# Mutating a helical minibinder against BgtE-20051

The target is BgtE-20051, a protein from the powdery mildew fungus Blumeria graminis.

Target sequence: MKFIHFTKATTILSLFTSLCATQAVNDGYAMFNCHGVIFYSESVFASAAKAHSLTLGQVNHYPIEIISSTFSGQSPHRLFPMVLDTEVYQGGPLSYFFVVVDRNGREQGLVFNTQNGYQPCQLIL

The site combines strand residues, including the target's Val37, Ile38 and Tyr40, with loops carrying Asp27, His35, Gly36 and Leu84. The binder has 87 residues and meets this surface with its N-terminal loop and its first and third helices.

Starting binder: QNNRFPSPEDKIALMEEHMEEVKNESPKVYEQMQKEKEKFLKFVEDVEKNGGSSMSEEEIQREMNKYYQPFMKVYMKFLQEQEAKQQ

Structure prediction before any mutation:
Amino acid sequence: MKFIHFTKATTILSLFTSLCATQAVNDGYAMFNCHGVIFYSESVFASAAKAHSLTLGQVNHYPIEIISSTFSGQSPHRLFPMVLDTEVYQGGPLSYFFVVVDRNGREQGLVFNTQNGYQPCQLIL
Amino acid sequence: QNNRFPSPEDKIALMEEHMEEVKNESPKVYEQMQKEKEKFLKFVEDVEKNGGSSMSEEEIQREMNKYYQPFMKVYMKFLQEQEAKQQ
């Protein structure tokens, strides 16, 4: 039995109202589970915006362009590094987590880079 | 359960998997990872002893994420260093 079923809809609505008014200016809601690391919506959307708006390679060789048939949206896609916590990558050491955007800038999820390629992170519902 | 919040057990299993990867490649990073894992385990132990009675589930998950992040930062530094050596 998960805490999610009954209180989820009510709690989400209350948290959204509170987040807009009092609490979550910097974080947003828990959006992705990446190998046990939680990424919050403000960081995800801010990073996706950078992935789309920057010139390829502008920040320490990122964003990069990829061709992928595994992501929804329109190819080509771009990857931009995620930084743990709520920051947006500005250079320096890379995480192995990346936000993916399609050619129209629509966020298509997060991935982590493994020896077996890019594996998707799990959207938290 | 693909869409669930990761449990402490899920995080511990991932930590152990990552430490095994690093163990023979970088003893220095391995030691740093072990120190961060110990801090995480201490937090889990403290929550279990107190039964979580003073913290909501949401509060516990946010704190657990904070204790997990330093471990992952050390691991990601290792991955970055390995990628740079291959260039």

Every structure and every effect on binding here is computed from a model of the interface, not measured. Each trial mutates the parent, meaning the best design so far. Mutated positions always belong to the binder.

## Trial 1: leucine 14 to histidine, leucine 79 to phenylalanine

This variant is predicted to bind less avidly than the parent, which stays. In helix 1, Leu14 rests against the target's His35, while Leu79 in helix 3 has no steady partner. The variant cannot be placed reliably on the target, so its contacts are unknown and neither mutation can be singled out.

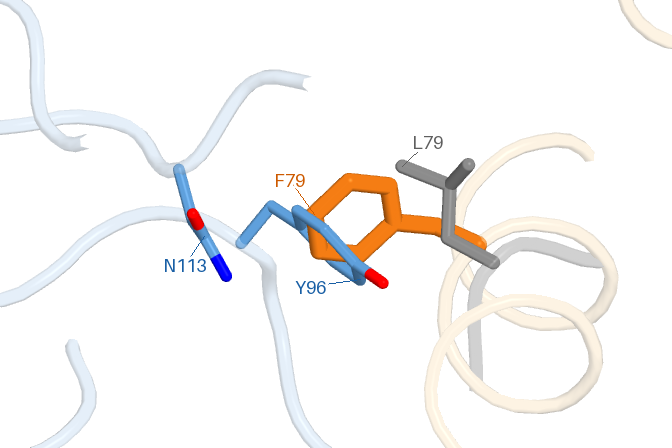
Leucine 79 to phenylalanine, overlaid on the parent's pose near target Tyr96 and Asn113, with the old side chain gray, the new one orange and target residues blue. In every panel, a dashed line is a polar contact in that particular model; the description keeps to bonds found in a majority of the models.

## Trial 2: glutamine 69 to alanine, proline 70 to alanine

The two alanines give a predicted gain in affinity and are carried forward. Gln69 in helix 3 touches the target's Leu84, and Ala69 reaches both Leu84 and Val37. Position 70 has no steady contact before or after. A methyl group plausibly suits this nonpolar patch, and removing proline may steady the helix, but the trial does not separate these effects.

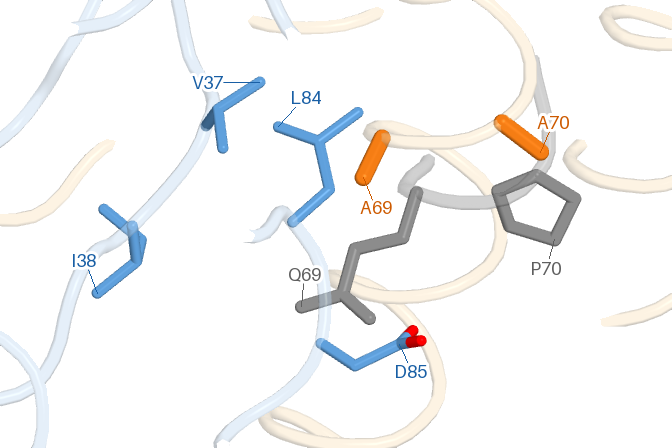
Glutamine 69 and proline 70 to alanine, with target Val37, Ile38, Leu84 and Asp85.

## Trial 3: asparagine 65 to valine, methionine 72 to threonine

Modelled binding deteriorates sharply, and the parent stands. In helix 3, Asn65 lies against the target's Ile38 and hydrogen-bonds to its backbone, while Met72 covers Val37. The variant has no dependable placement. Valine lacks the amide, threonine lacks methionine's reach, and both are branched residues poorly suited to helices, so either could be responsible.

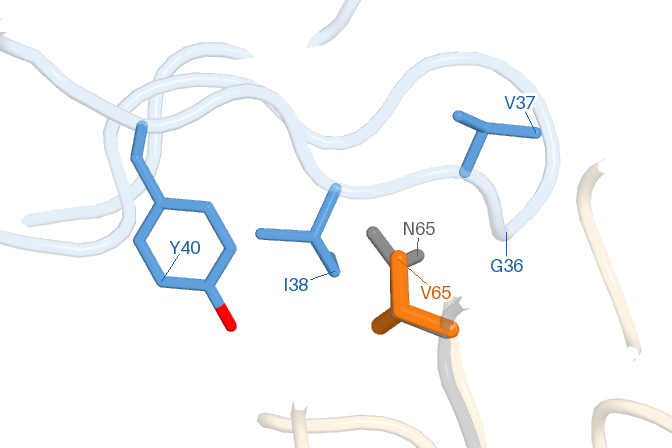
Asparagine 65 to valine, overlaid on the parent's pose, with target Gly36, Val37, Ile38 and Tyr40.

## Trial 4: glutamate 16 to aspartate

The computed call is that binding is flat, so the parent is kept. Neither acid makes a steady target contact from this spot in helix 1. The binder shifts and its Phe5 loses touch with the target's Ile38, at no apparent net cost.

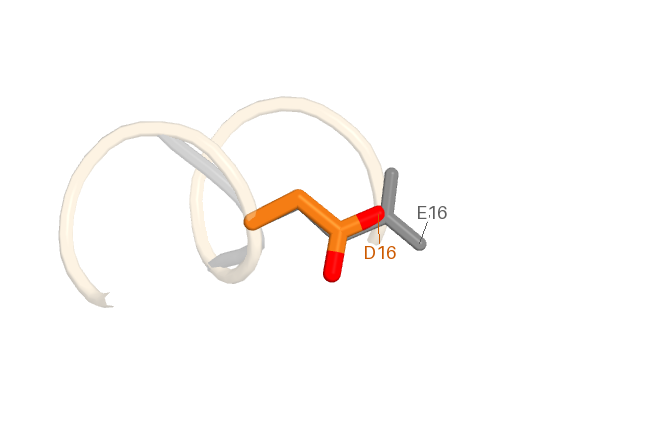
Glutamate 16 to aspartate, with the parent overlaid on the new pose and no target residue close enough to draw.

## Trial 5: leucine 14 to asparagine

With this mutation, the binder is expected to underperform the parent, which remains. Leucine's contact with the target's His35 gives way to an uncertain binding arrangement. Both variants with a polar residue here fare worse, suggesting that a hydrophobic side chain helps, either against His35 or within the binder's own fold.

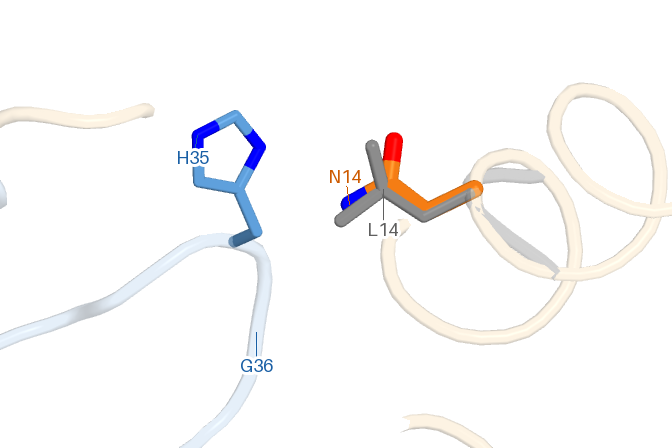
Leucine 14 to asparagine, overlaid on the parent's pose, with target His35 and Gly36.

## Trial 6: tyrosine 68 to histidine

The histidine variant is predicted to bind more avidly and becomes the parent. Tyr68 in helix 3 hydrogen-bonds to the backbone of the target's His35 and leans on His35, Gly36 and Val37. In a shifted pose, His68 gives up the packing against His35 but hydrogen-bonds to the backbones of both His35 and Gly36. The smaller ring, with two nitrogens, may better match this loop's exposed backbone.

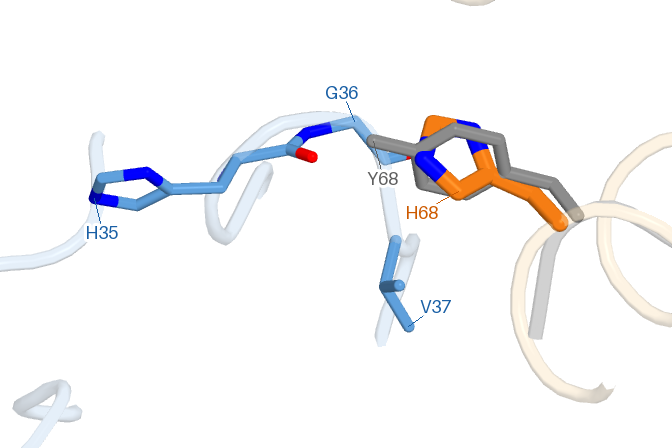
Tyrosine 68 to histidine, with the parent overlaid on the new pose beside target His35, Gly36 and Val37.

## Trial 7: glutamate 57 to leucine, lysine 73 to glutamine

This pair brings a large predicted loss of affinity and is dropped. Both positions lie in helix 3. Glu57 touches Leu15 and Phe16 in the target's N-terminal stretch and hydrogen-bonds to the backbones of Phe16 and Thr17. Lys73 lies against the target's Leu84. Leucine cannot form those side-chain bonds, and glutamine is shorter than lysine, but with no trustworthy model of the complex the cause stays open.

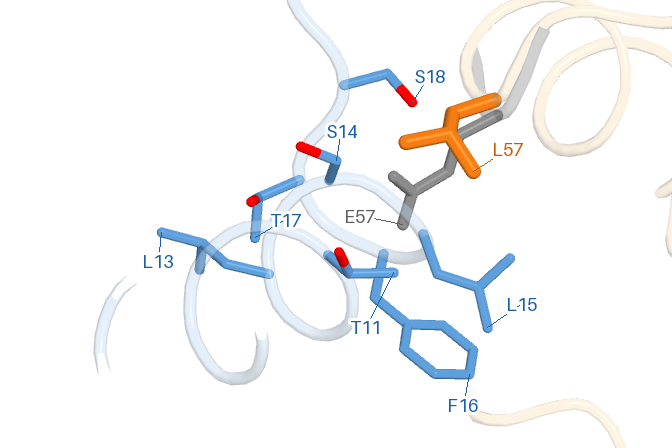
Glutamate 57 to leucine, overlaid on the parent's pose, with target Thr11 and Leu13 through Ser18.

## Trial 8: methionine 72 to phenylalanine

Predicted binding falls steeply, and the parent is retained. Met72 sits against the target's Val37 and Phe97, whereas the variant finds no convincing position. A rigid ring may be harder than flexible methionine to accommodate in this parent, although the contacts cannot confirm that.

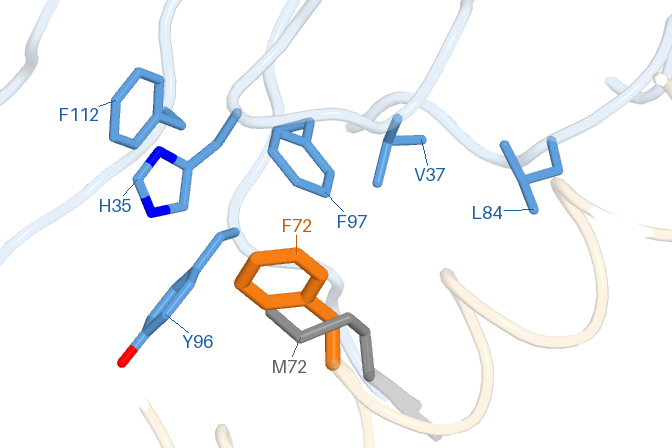
Methionine 72 to phenylalanine, with target His35, Val37, Leu84, Tyr96, Phe97 and Phe112.

## Trial 9: glutamine 61 to lysine

Here the computed call is that binding is far down, so the parent holds. Gln61 in helix 3 touches the target's Phe16, and the lysine variant cannot be placed with confidence. A charge beside that hydrophobic stretch might be unwelcome in this pose, but the explanation is tentative.

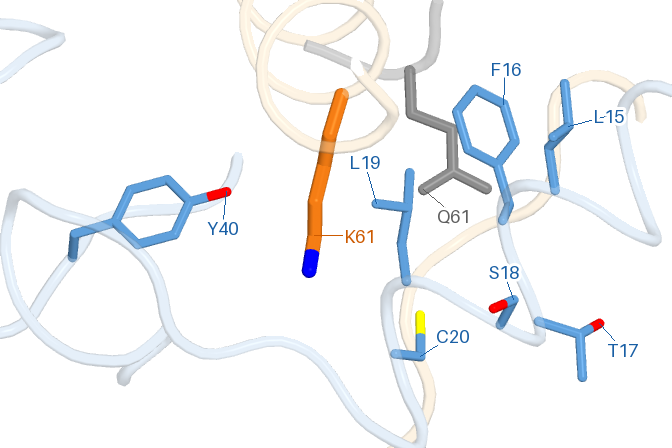
Glutamine 61 to lysine, with target Leu15 through Cys20 and Tyr40.

## Trial 10: glutamine 80 to valine, glutamine 82 to arginine

With these mutations included, the binder is expected to fall far short of the parent, which stays. Late in helix 3, Gln80 rests on the target's Tyr96, which Val80 only grazes. Position 82 just brushes the target's Gln115 with either side chain. The binder's Leu79 also loses its contact with target Phe112. This end of the helix appears to loosen, though neither mutation is isolated.

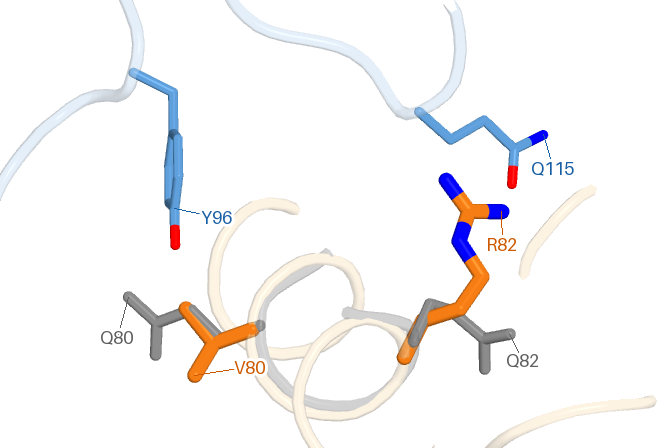
Glutamine 80 to valine and glutamine 82 to arginine, with the parent overlaid on the new pose beside target Tyr96 and Gln115.

## Trial 11: leucine 41 to valine

The valine variant is expected to bind less avidly and is set aside. Position 41, in helix 2, has no steady target contact with either residue. Yet the pose moves, and the binder's His68 loses its hydrogen bond to the backbone of target His35. The shorter side chain may alter how the helices fit together, passing a distant change to the interface.

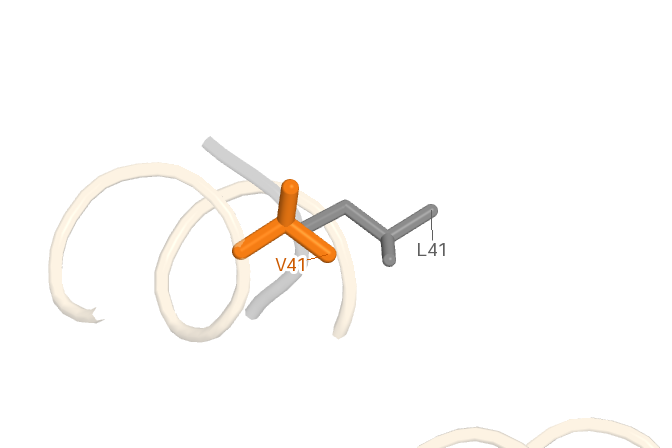
Leucine 41 to valine, with no target residue close enough to draw.

## Trial 12: glutamine 80 to aspartate

Aspartate yields a predicted affinity gain and is carried forward. Where Gln80 simply lies against the target's Tyr96, Asp80 hydrogen-bonds to it. A short carboxylate is a good acceptor and probably anchors this end of helix 3, which valine's side chain could not do.

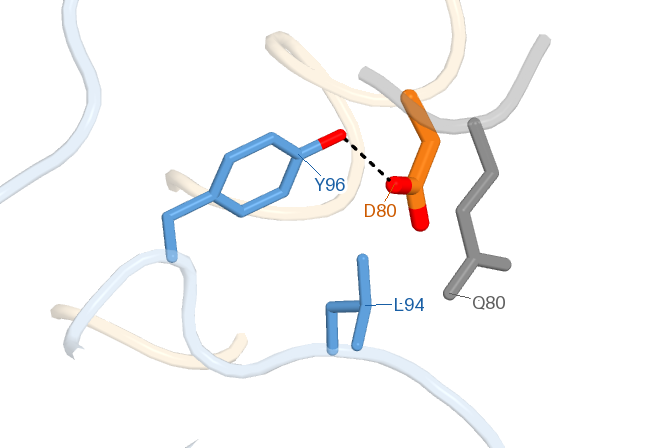
Glutamine 80 to aspartate, with target Leu94 and Tyr96.

## Trial 13: lysine 11 to tryptophan

Modelled binding improves, making this variant the parent. Lys11 in helix 1 hydrogen-bonds to the backbone of the target's Gly36. Trp11 also makes a hydrogen bond there and, as the pose shifts, settles against the glycine. Glycine leaves its backbone accessible, which plausibly suits a flat ring that carries its own hydrogen-bond donor.

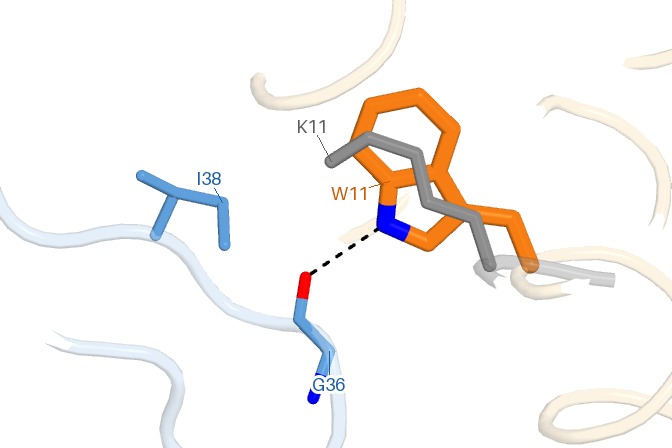
Lysine 11 to tryptophan, with target Gly36 and Ile38.

## Trial 14: lysine 49 to arginine

The computed call is level binding, and the parent is unchanged. Neither residue makes a steady target contact from helix 2, and the swap preserves the positive charge, so little effect is unsurprising.

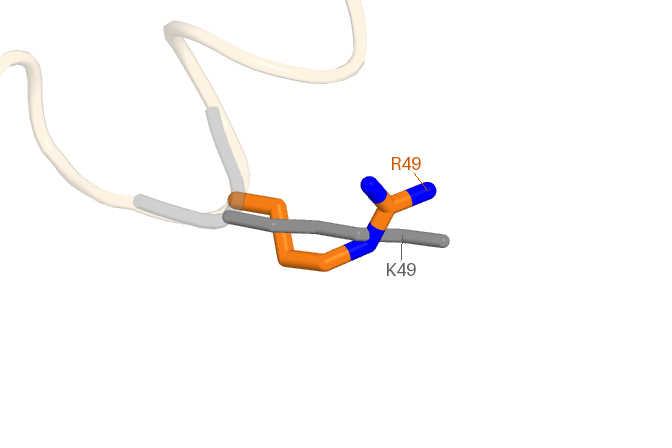
Lysine 49 to arginine, with the parent overlaid on the new pose and no target residue close enough to draw.

## Trial 15: glutamine 61 to lysine, methionine 72 to phenylalanine

With both mutations, the binder is expected to outbind the parent, and both are kept. Position 61 now has no steady target contact as glutamine or lysine. Met72 touches only the target's Val37, while Phe72 reaches Val37, Phe97 and Phe112. The binder's Leu79 gains contact with Phe112 as its Met76 loses Phe97.

Each mutation alone was strongly unfavorable in an earlier parent. The arrival of Asp80 and Trp11 may have repositioned the binder so that the ring fits and position 61 clears the target, or the two mutations may depend on each other. The trials cannot distinguish these possibilities.

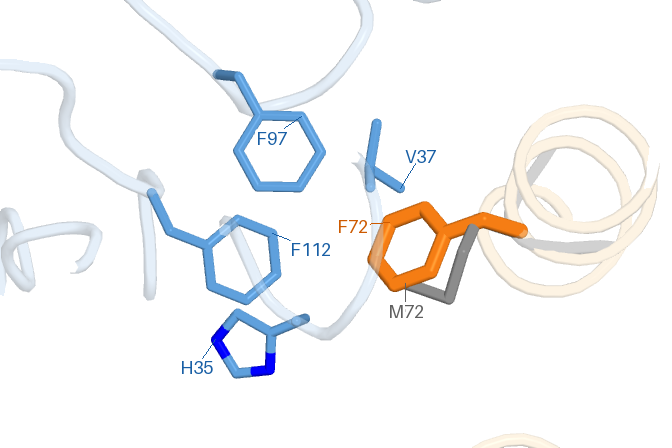
Methionine 72 to phenylalanine, with target His35, Val37, Phe97 and Phe112.

## Trial 16: asparagine 3 to histidine

This variant is predicted to bind far less avidly, so the parent stays. Asn3, in the N-terminal loop, forms a backbone-to-backbone hydrogen bond with the target's Leu125. The variant has no reliable placement. Histidine could in principle make the same bond, so the contacts do not explain the loss.

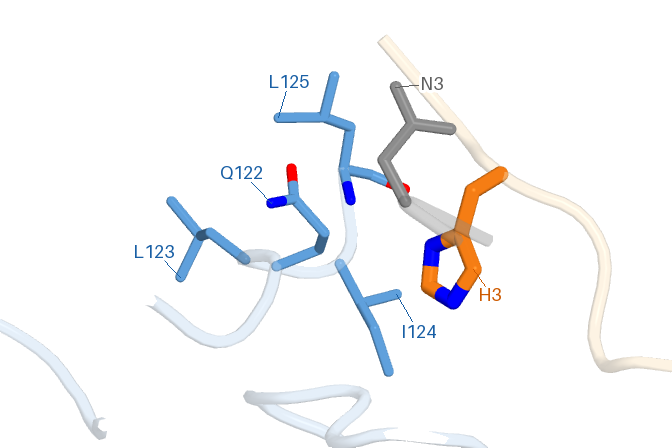
Asparagine 3 to histidine, overlaid on the parent's pose, with target Gln122, Leu123, Ile124 and Leu125.

## The final design

The best design comes from trial 15 and carries Trp11, Lys61, His68, Ala69, Ala70, Phe72 and Asp80. It is predicted to bind far better than the start, with a confidently modelled interface.

Final binder: QNNRFPSPEDWIALMEEHMEEVKNESPKVYEQMQKEKEKFLKFVEDVEKNGGSSMSEEEIKREMNKYHAAFFKVYMKFLDEQEAKQQ

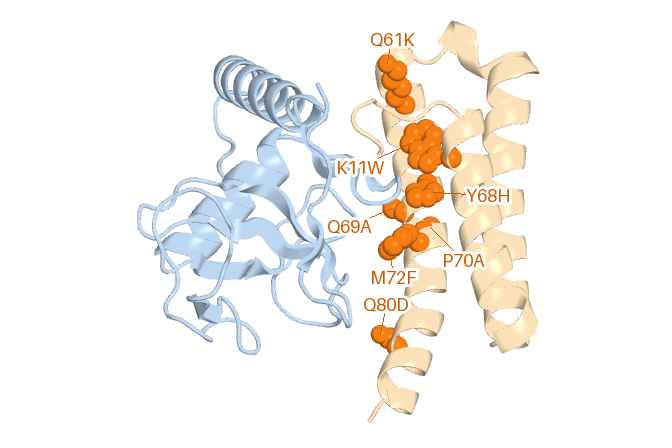
The final complex, with the target pale blue, the binder pale orange and side chains that differ from the start shown as orange spheres.

## What this target wants from a binder

The predictions favor a helix that combines backbone hydrogen bonds with hydrophobic cover. Binder Trp11 and His68 offer polar rings to the backbone of target Gly36, and Asn65 offers an amide to that of Ile38. Binder Phe72, Lys73, Met76 and Leu79 supply nonpolar surface over target Val37, Leu84, Tyr96, Phe97 and Phe112, although phenylalanine at 72 is favored only alongside the other late mutations. The alanine pair at 69 and 70 suits the same helix.

At the edges, the models favor an acceptor at binder position 80 for target Tyr96. They also retain Arg62, salt-bridged to target Asp27, and an N-terminal loop that bonds to target Asn33 and Leu125 while its Phe5 and Pro6 cover Ile38.

The predictions argue against polar replacements for binder Leu14, histidine at 3 and valine at 41. They also disfavor the pairs Val65 with Thr72, Leu57 with Gln73, and Val80 with Arg82. These preferences can depend on the surrounding sequence, so a mutation rejected in one parent may merit another trial in the next.